Q: The target is fungal diphthamide biosynthesis protein 3, and the binder is a 92-residue minibinder.

Target sequence: MASAAYDQIEIEDMVFHPETQLFTYPCPCGDRFEVFIDDLFDGETRAVCPSCSLEIDVIFEQEDLAEYYEEAGVQPPEPLAIAT

Starting binder: PSLMERNLNAAERLIRETGAPSGGELMFRLMEFHRIIESEEGKNIKKLVAAYREAMMAIRKVASQVSEKYADMIKEIMKLNRTVMKEALRNQ

Co-folded model of the target and the binder:
Amino acid sequence: MASAAYDQIEIEDMVFHPETQLFTYPCPCGDRFEVFIDDLFDGETRAVCPSCSLEIDVIFEQEDLAEYYEEAGVQPPEPLAIAT
Amino acid sequence: PSLMERNLNAAERLIRETGAPSGGELMFRLMEFHRIIESEEGKNIKKLVAAYREAMMAIRKVASQVSEKYADMIKEIMKLNRTVMKEALRNQ
């Protein structure tokens, strides 16, 4: 059984940090939820607060990430693929 | 064992079981990422992030070279790398 997210947050409401390539959002505990852009690119949709382990679902489309990669000045990685 | 040791051990096991052609590159990039974390170079956030991204790209390359049955091992290695990176950023 998957753990329930504390909330569902649109990527546009998160803060993007170009130098660390993190998206953050305030946590009720006083810290913040964190997720790397490359992890969102790979399909990891949960941002986790390191202090209290609460999680949020990040709502986005893959095409949304391009502008953030441009802001960070880096290219997206090759898509994750697992050969059969 | 430390998070870094667990990360290297997981990658070594994957490479040993699969024989992935890019396995040597993966080991190199993981070791370089860990070296940078422990060095003065790791105080430069851009260098630290670049080393992390190179390691994650190497994992992706190996993932393209192995059977889908190894998907859980790939995901575990990626999770360990995320954890190592998040801890490295917190220690800066």

A: Every structure and binding effect described here is a computed prediction, not a measurement.

Q: The first mutant is S64A. Binder Ser64, in helix 3, only grazes target Ala81. What does alanine do?

A: Predicted binding is unchanged, so the starting design remains the running best. Ala64 grazes the same residue, suggesting that the hydroxyl contributes little. Binder Lys75 picks up contacts with target Ala83 and Thr84, to no evident benefit.

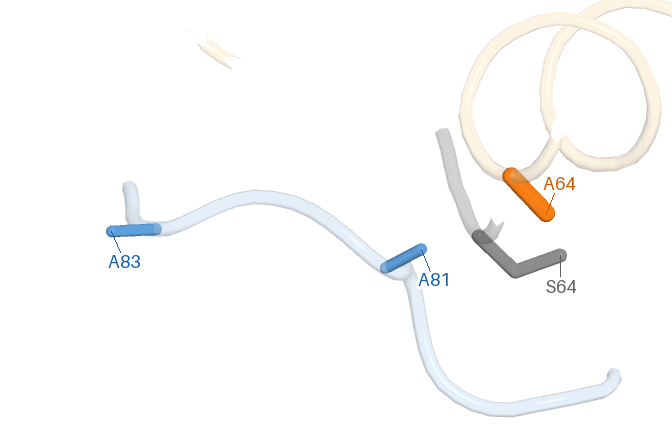
S64A near target Ala81 and Ala83, with the old side chain in gray, the new one in orange and target residues in blue. Dashes in these pictures mark polar contacts in a single prediction; only those that persist from model to model count as bonds in the text.

Q: Binder Met78, in helix 4, rests against target Leu80. How does M78H fare?

A: It ranks worse and is dropped. His78 hydrogen-bonds to target Asp42 instead of lying against the leucine. The new polar contact probably does not repay the lost hydrophobic one.

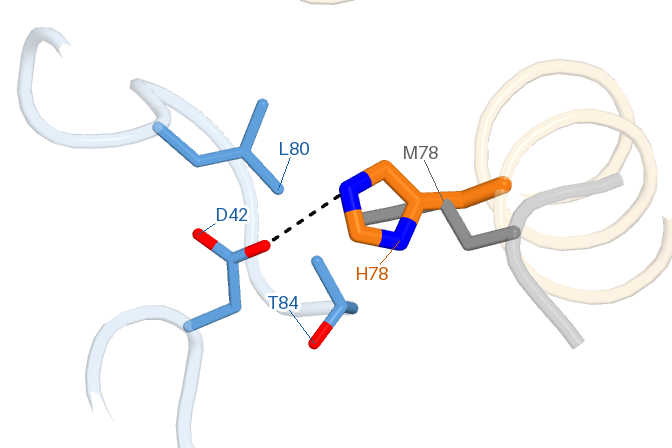
M78H with target Asp42, Leu80 and Thr84.

Q: What about I45Y, R53M and S64I together in helix 3?

A: Binder Ile45 brushes target Glu19 and Thr20, and Ser64 brushes target Ala81. Binder Arg53 forms a salt bridge with target Asp38, lies against Val74, and hydrogen-bonds to Gln21 and the Gln75 backbone. Predicted binding is greatly reduced, and the mutant cannot be placed reliably on the target. Losing the arginine's network is a plausible cause, though the substitutions are not separated here.

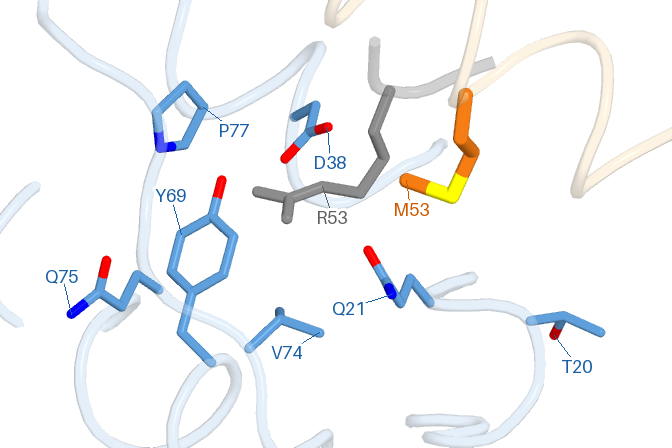
R53M with target residues including Gln21, Asp38, Val74 and Gln75.

Q: Binder Ser67, in a loop, skims target Ile82. In helix 4, binder Arg90 makes salt bridges to target Asp31 and Glu34, touches Pro50 and sits near the similarly charged Arg32. What follows from S67F with R90L?

A: The pair is predicted to be neutral and is not kept. Leu90 gives up the salt bridges and just reaches target Ser51, while binder Phe67 meets target Thr84. Other contacts shift, including a new hydrogen bond from binder Tyr52 to target Asp39. Gains may offset losses, or nearby repulsion may limit what those salt bridges are worth.

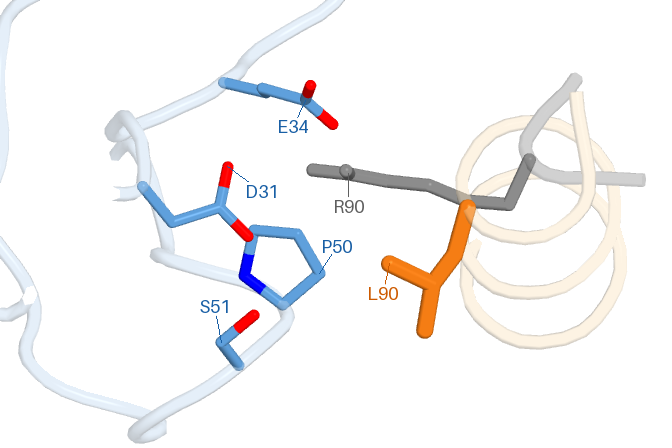
R90L with target Asp31, Glu34, Pro50 and Ser51.

Q: And R60Y with A63I, both in helix 3?

A: Binder Arg60 pairs with target Asp42, lies on Pro77 and hydrogen-bonds to the Glu78 backbone, while binder Ala63 lightly touches target Leu80, Ala81 and Ile82. This mutant is expected to reduce affinity. Tyr60 still leans on target Asp42 and Pro77 but loses the polar bonds, and binder Ile63 finds no stable partner. Binder Met78 also leaves target Leu80. The missing positive charge is a likely contributor.

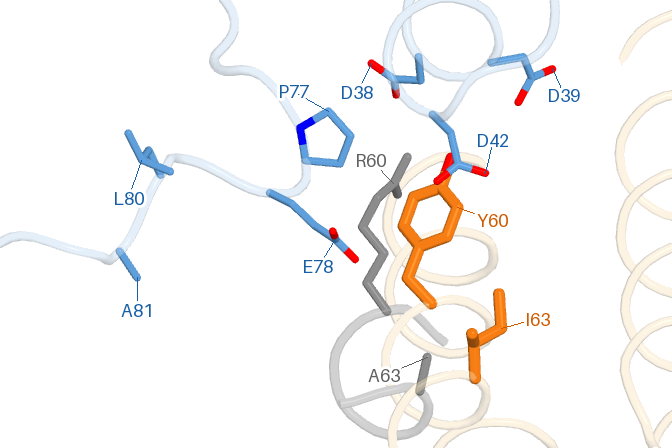
R60Y and A63I with target residues including Asp42, Pro77, Glu78 and Leu80.

Q: Another mutant combines R53A, R60Y and V66G. The binder's arginines pair with target Asp38 and Asp42, and its loop residue Val66 grazes target Ile82. How does it rank?

A: Far worse, with no dependable model of the complex. New contacts cannot be read, but removing both positive charges from this acidic surface could well explain the result.

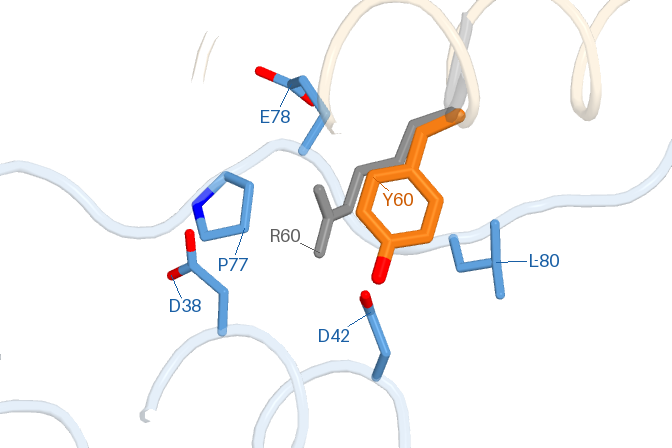
R60Y, with the mutant laid onto the earlier design's pose, near target Asp38, Asp42, Pro77 and Glu78.

Q: What does A63L do alone, given binder Ala63's light contact with target Leu80, Ala81 and Ile82?

A: It is predicted to be tolerated, without displacing the running best. Leu63 settles against target Leu80 and Ile82. There seems to be room for a larger hydrophobic side chain, but little reward for it.

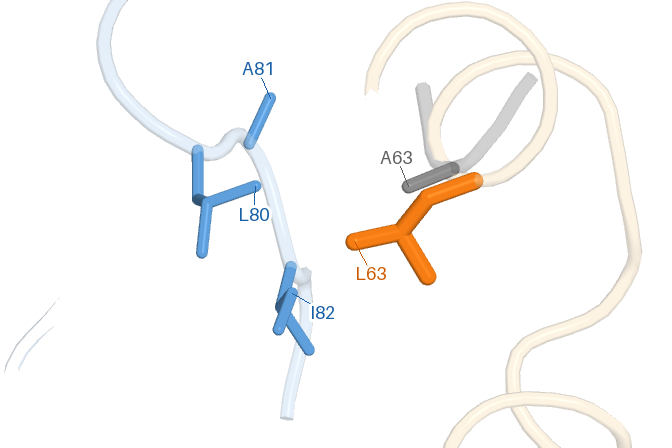
A63L with target Leu80, Ala81 and Ile82.

Q: Suppose R60Y comes with A63Y, replacing the binder arginine that pairs with target Asp42 and the alanine beside target Leu80?

A: That is predicted to be deleterious, and the binding arrangement is too uncertain to give contacts. Every mutant containing R60Y so far ranks worse, which points toward the lost arginine, although tyrosine at binder position 63 could add its own cost.

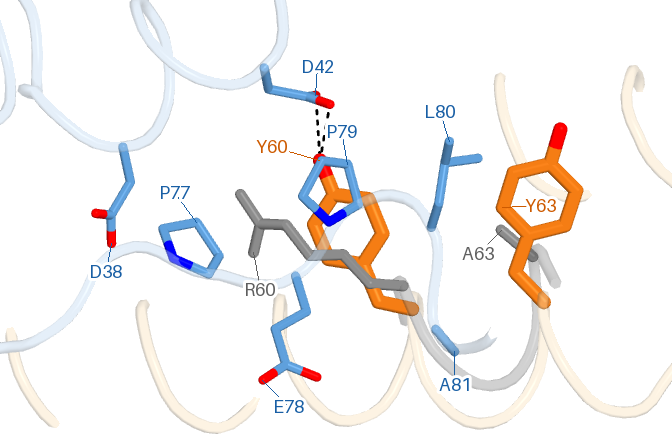
R60Y and A63Y with target residues including Asp42, Pro77, Leu80 and Ala81.

Q: The binder's loop residue Lys69 has no lasting contact with the target. What happens with K69E?

A: Predicted binding is unchanged, and the starting design stays. Glu69 makes no steady contact either, so the charge reversal is probably too remote to matter.

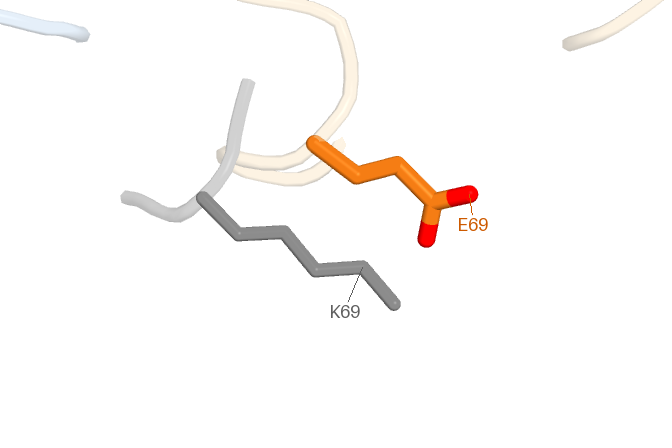
K69E, with no target residue close enough to be drawn.

Q: What about R53M by itself, at the binder arginine that engages target Gln21, Asp38, Val74 and Gln75?

A: It is predicted to be damaging. Met53 merely rests against target Gln21, and a new salt bridge from binder Arg82 to target Asp42 does not make up the difference. This isolates position 53 and suggests that a long side chain is not enough without arginine's charge and hydrogen bonds.

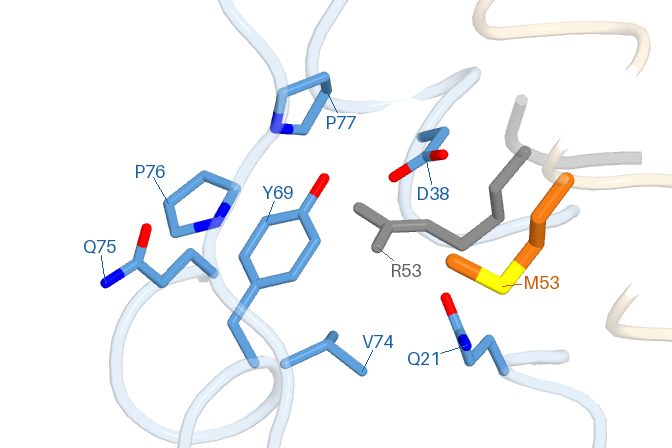
R53M with target residues including Gln21, Asp38, Val74 and Gln75.

Q: Next come R53V, R60M and E68R, changing the binder arginines at target Asp38 and Asp42 and a loop glutamate that skims target Ile82. What is predicted?

A: The mutant ranks far worse and has no trustworthy placement on the target. An arginine added in the loop apparently cannot stand in for those removed from helix 3.

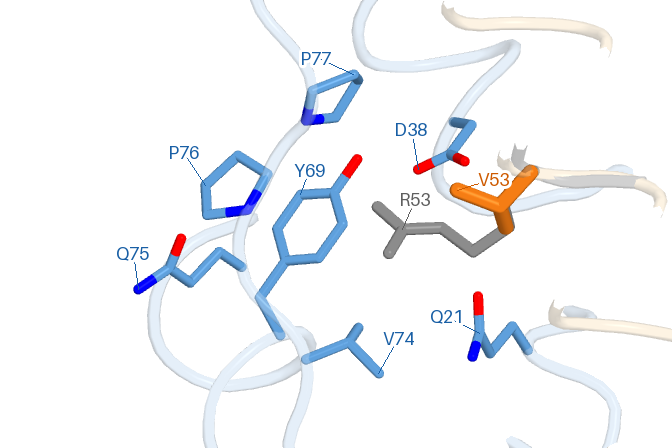
R53V, with the mutant laid onto the earlier design's pose, near target Gln21, Asp38 and Val74.

Q: Binder Glu68 skims target Ile82, while binder Ile77, in helix 4, has no steady target contact. How do E68L and I77L do?

A: Predicted binding is improved, and this becomes the running best. Leu68 nestles against target Ile82, a hydrophobic partner that should suit leucine better than glutamate. Binder Leu77 stays off the interface, but it could help within the binder, so the credit belongs to the pair.

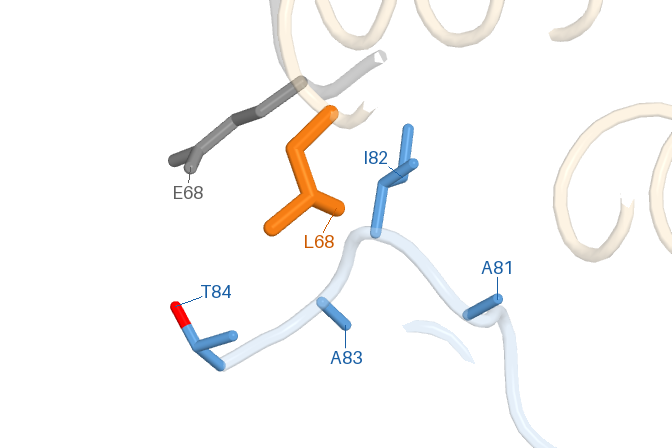
E68L with target Ala81, Ile82, Ala83 and Thr84.

Q: On that background, what about I74H and M85Y in helix 4? Binder Ile74 brushes target Leu80, and binder Met85 lies against target Phe36.

A: They rank worse and are set aside. Tyr85 keeps the contact with target Phe36 and hydrogen-bonds to the target's Thr20 backbone. However, binder His74 has no stable partner, and binder Met78 loses target Leu80. Disturbed hydrophobic packing may be the cost, though either substitution could be responsible.

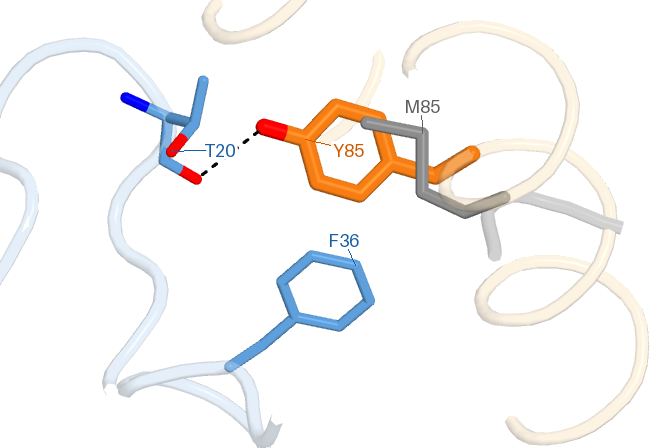
M85Y with target Thr20 and Phe36.

Q: Binder Lys86, also in helix 4, rests on target Phe36. What does K86L do?

A: It is expected to enhance affinity greatly, and it joins the running best. Leu86 rests on the same ring, so the gain involves no new partner. A nonpolar side chain probably covers this aromatic surface better, and avoids the cost of partly burying a charge.

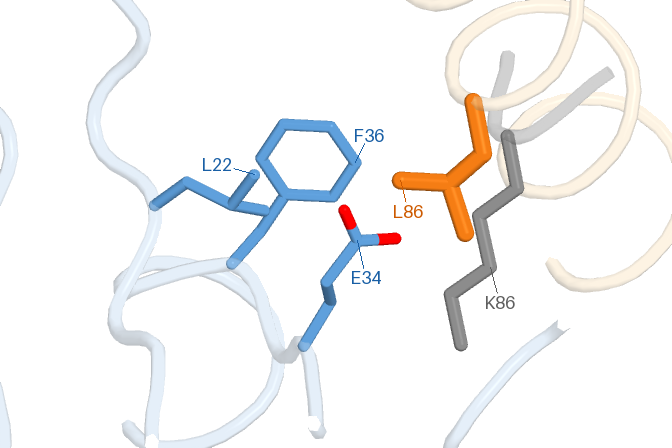
K86L with target Leu22, Glu34 and Phe36.

Q: Binder Arg60 contacts target Asp42, Pro77 and Glu78. How does R60K compare?

A: Lysine is predicted to be tolerated, though the running best keeps arginine. Lys60 preserves the salt bridge to target Asp42 and the hydrogen bond to the Glu78 backbone. Set beside the tyrosine and methionine mutants, this suggests that positive charge matters more here than exact shape.

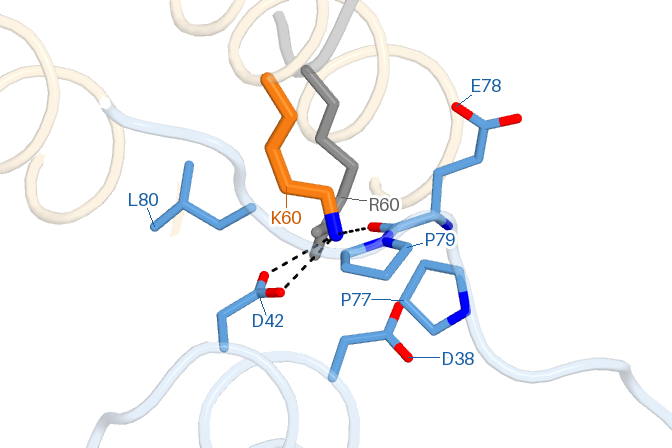
R60K with target residues including Asp42, Pro77, Glu78 and Leu80.

Q: In helix 3, binder Tyr52 sits against target Phe36. What about Y52T?

A: Predicted binding is reduced. Thr52 holds no steady contact, and binder Leu86 and Leu89 also lose target Phe36, although binder Val49 gains it. The large aromatic side chain seems to support the whole cluster around that ring.

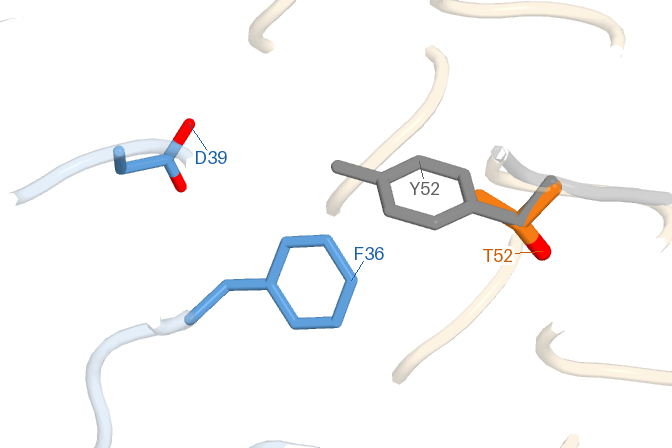
Y52T with target Phe36 and Asp39.

Q: What happens with G24E, M56R and A71N together?

A: Binder Gly24, in helix 2, has no regular target contact. Met56, in helix 3, grazes target Asp39, and Ala71, in helix 4, lies against target Ile82. The combination is predicted to be advantageous and becomes the running best. Binder Arg56 forms salt bridges with target Asp39 and Asp42 and hydrogen-bonds to the Asp38 backbone. Binder Glu24 and Asn71 have no stable partners, and some packing against target Leu80 and Ile82 is lost. A new positive charge in the acidic patch is the likeliest explanation, but M56R is not tested alone.

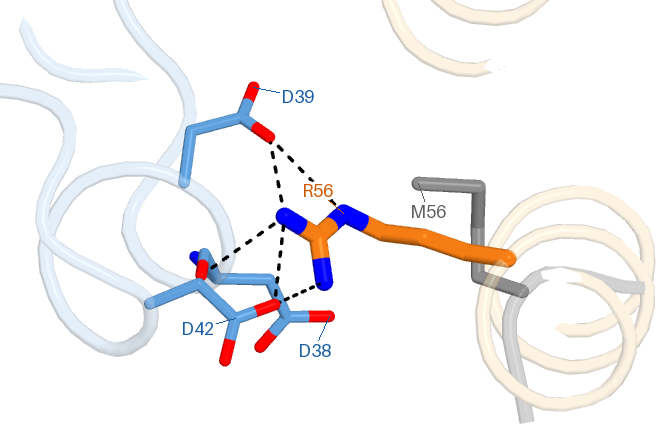
M56R with target Asp38, Asp39 and Asp42.

Q: Now take Y52F, R56E and L86M. Binder Tyr52 and Leu86 both touch target Phe36, and binder Arg56 engages those aspartates. What is the outcome?

A: This mutant is predicted to be strongly deleterious. Binder Phe52 and Met86 still reach target Phe36, but binder Glu56 loses the salt bridges and puts a negative charge near target Asp38. The charge reversal is the main suspect, although the other substitutions may contribute.

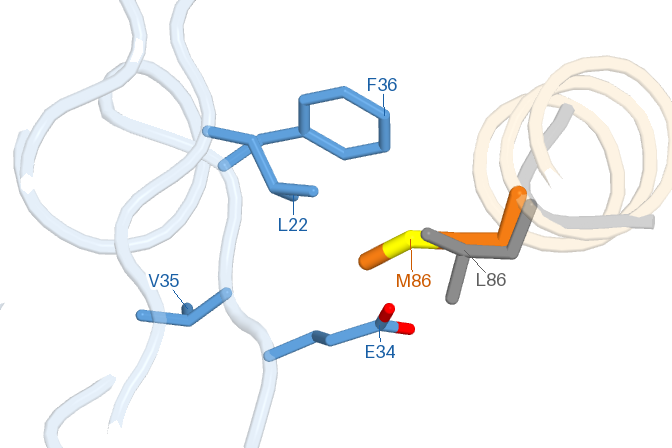
L86M with target Leu22, Glu34, Val35 and Phe36.

Q: Binder Asn44 lies in a loop, without a consistent target contact. What does N44D do?

A: It is predicted to be neutral and is not carried forward. Asp44 also stays clear of the target, which probably explains why the added charge has little effect.

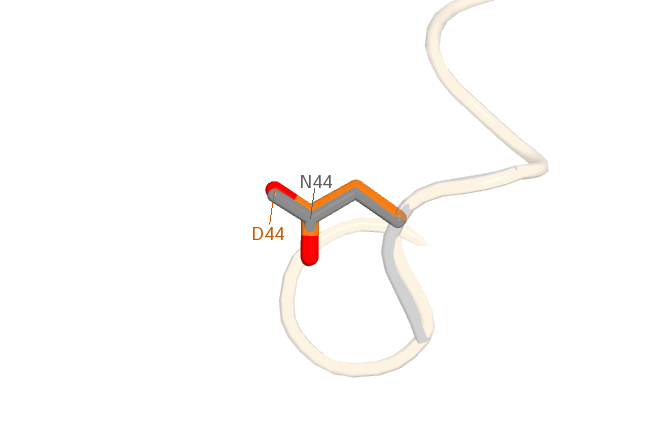
N44D, with no target residue near enough to be shown.

Q: Which design ranks best overall?

A: The one carrying G24E, M56R, E68L, A71N, I77L and K86L. It ranks far better than the start, and its interface is predicted with confidence.

Final binder: PSLMERNLNAAERLIRETGAPSGEELMFRLMEFHRIIESEEGKNIKKLVAAYREARMAIRKVASQVSLKYNDMIKELMKLNRTVMLEALRNQ

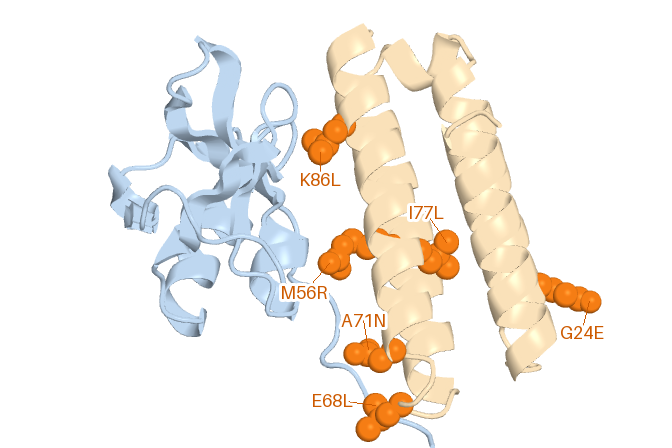
The whole final complex, with the target in pale blue, the binder in pale orange and side chains that differ from the start as orange spheres.

Q: So what does this target want from a binder?

A: The predictions favor positive side chains facing the acidic patch of target Asp38, Asp39 and Asp42. Binder Arg53, Arg56, Arg60 and Arg82 supply them, and lysine is tolerated at position 60. They also favor a hydrophobic cluster around target Phe36, formed by binder Tyr52, Met85, Leu86 and Leu89, with a large aromatic residue at 52 and leucine rather than lysine at 86.

Packing near target Leu80 and Ile82 gives mixed returns. Binder Leu68 belongs to an improved pair, and methionine outranks histidine at 78, but leucine at 63 adds nothing. Binder positions 44, 64 and 69 each accept the single substitution tried, and the Arg90 salt bridges appear replaceable.

The predictions argue against removing the positive charge at binder position 53 or 60, placing an acidic residue at 56, or shrinking the side chain at 52.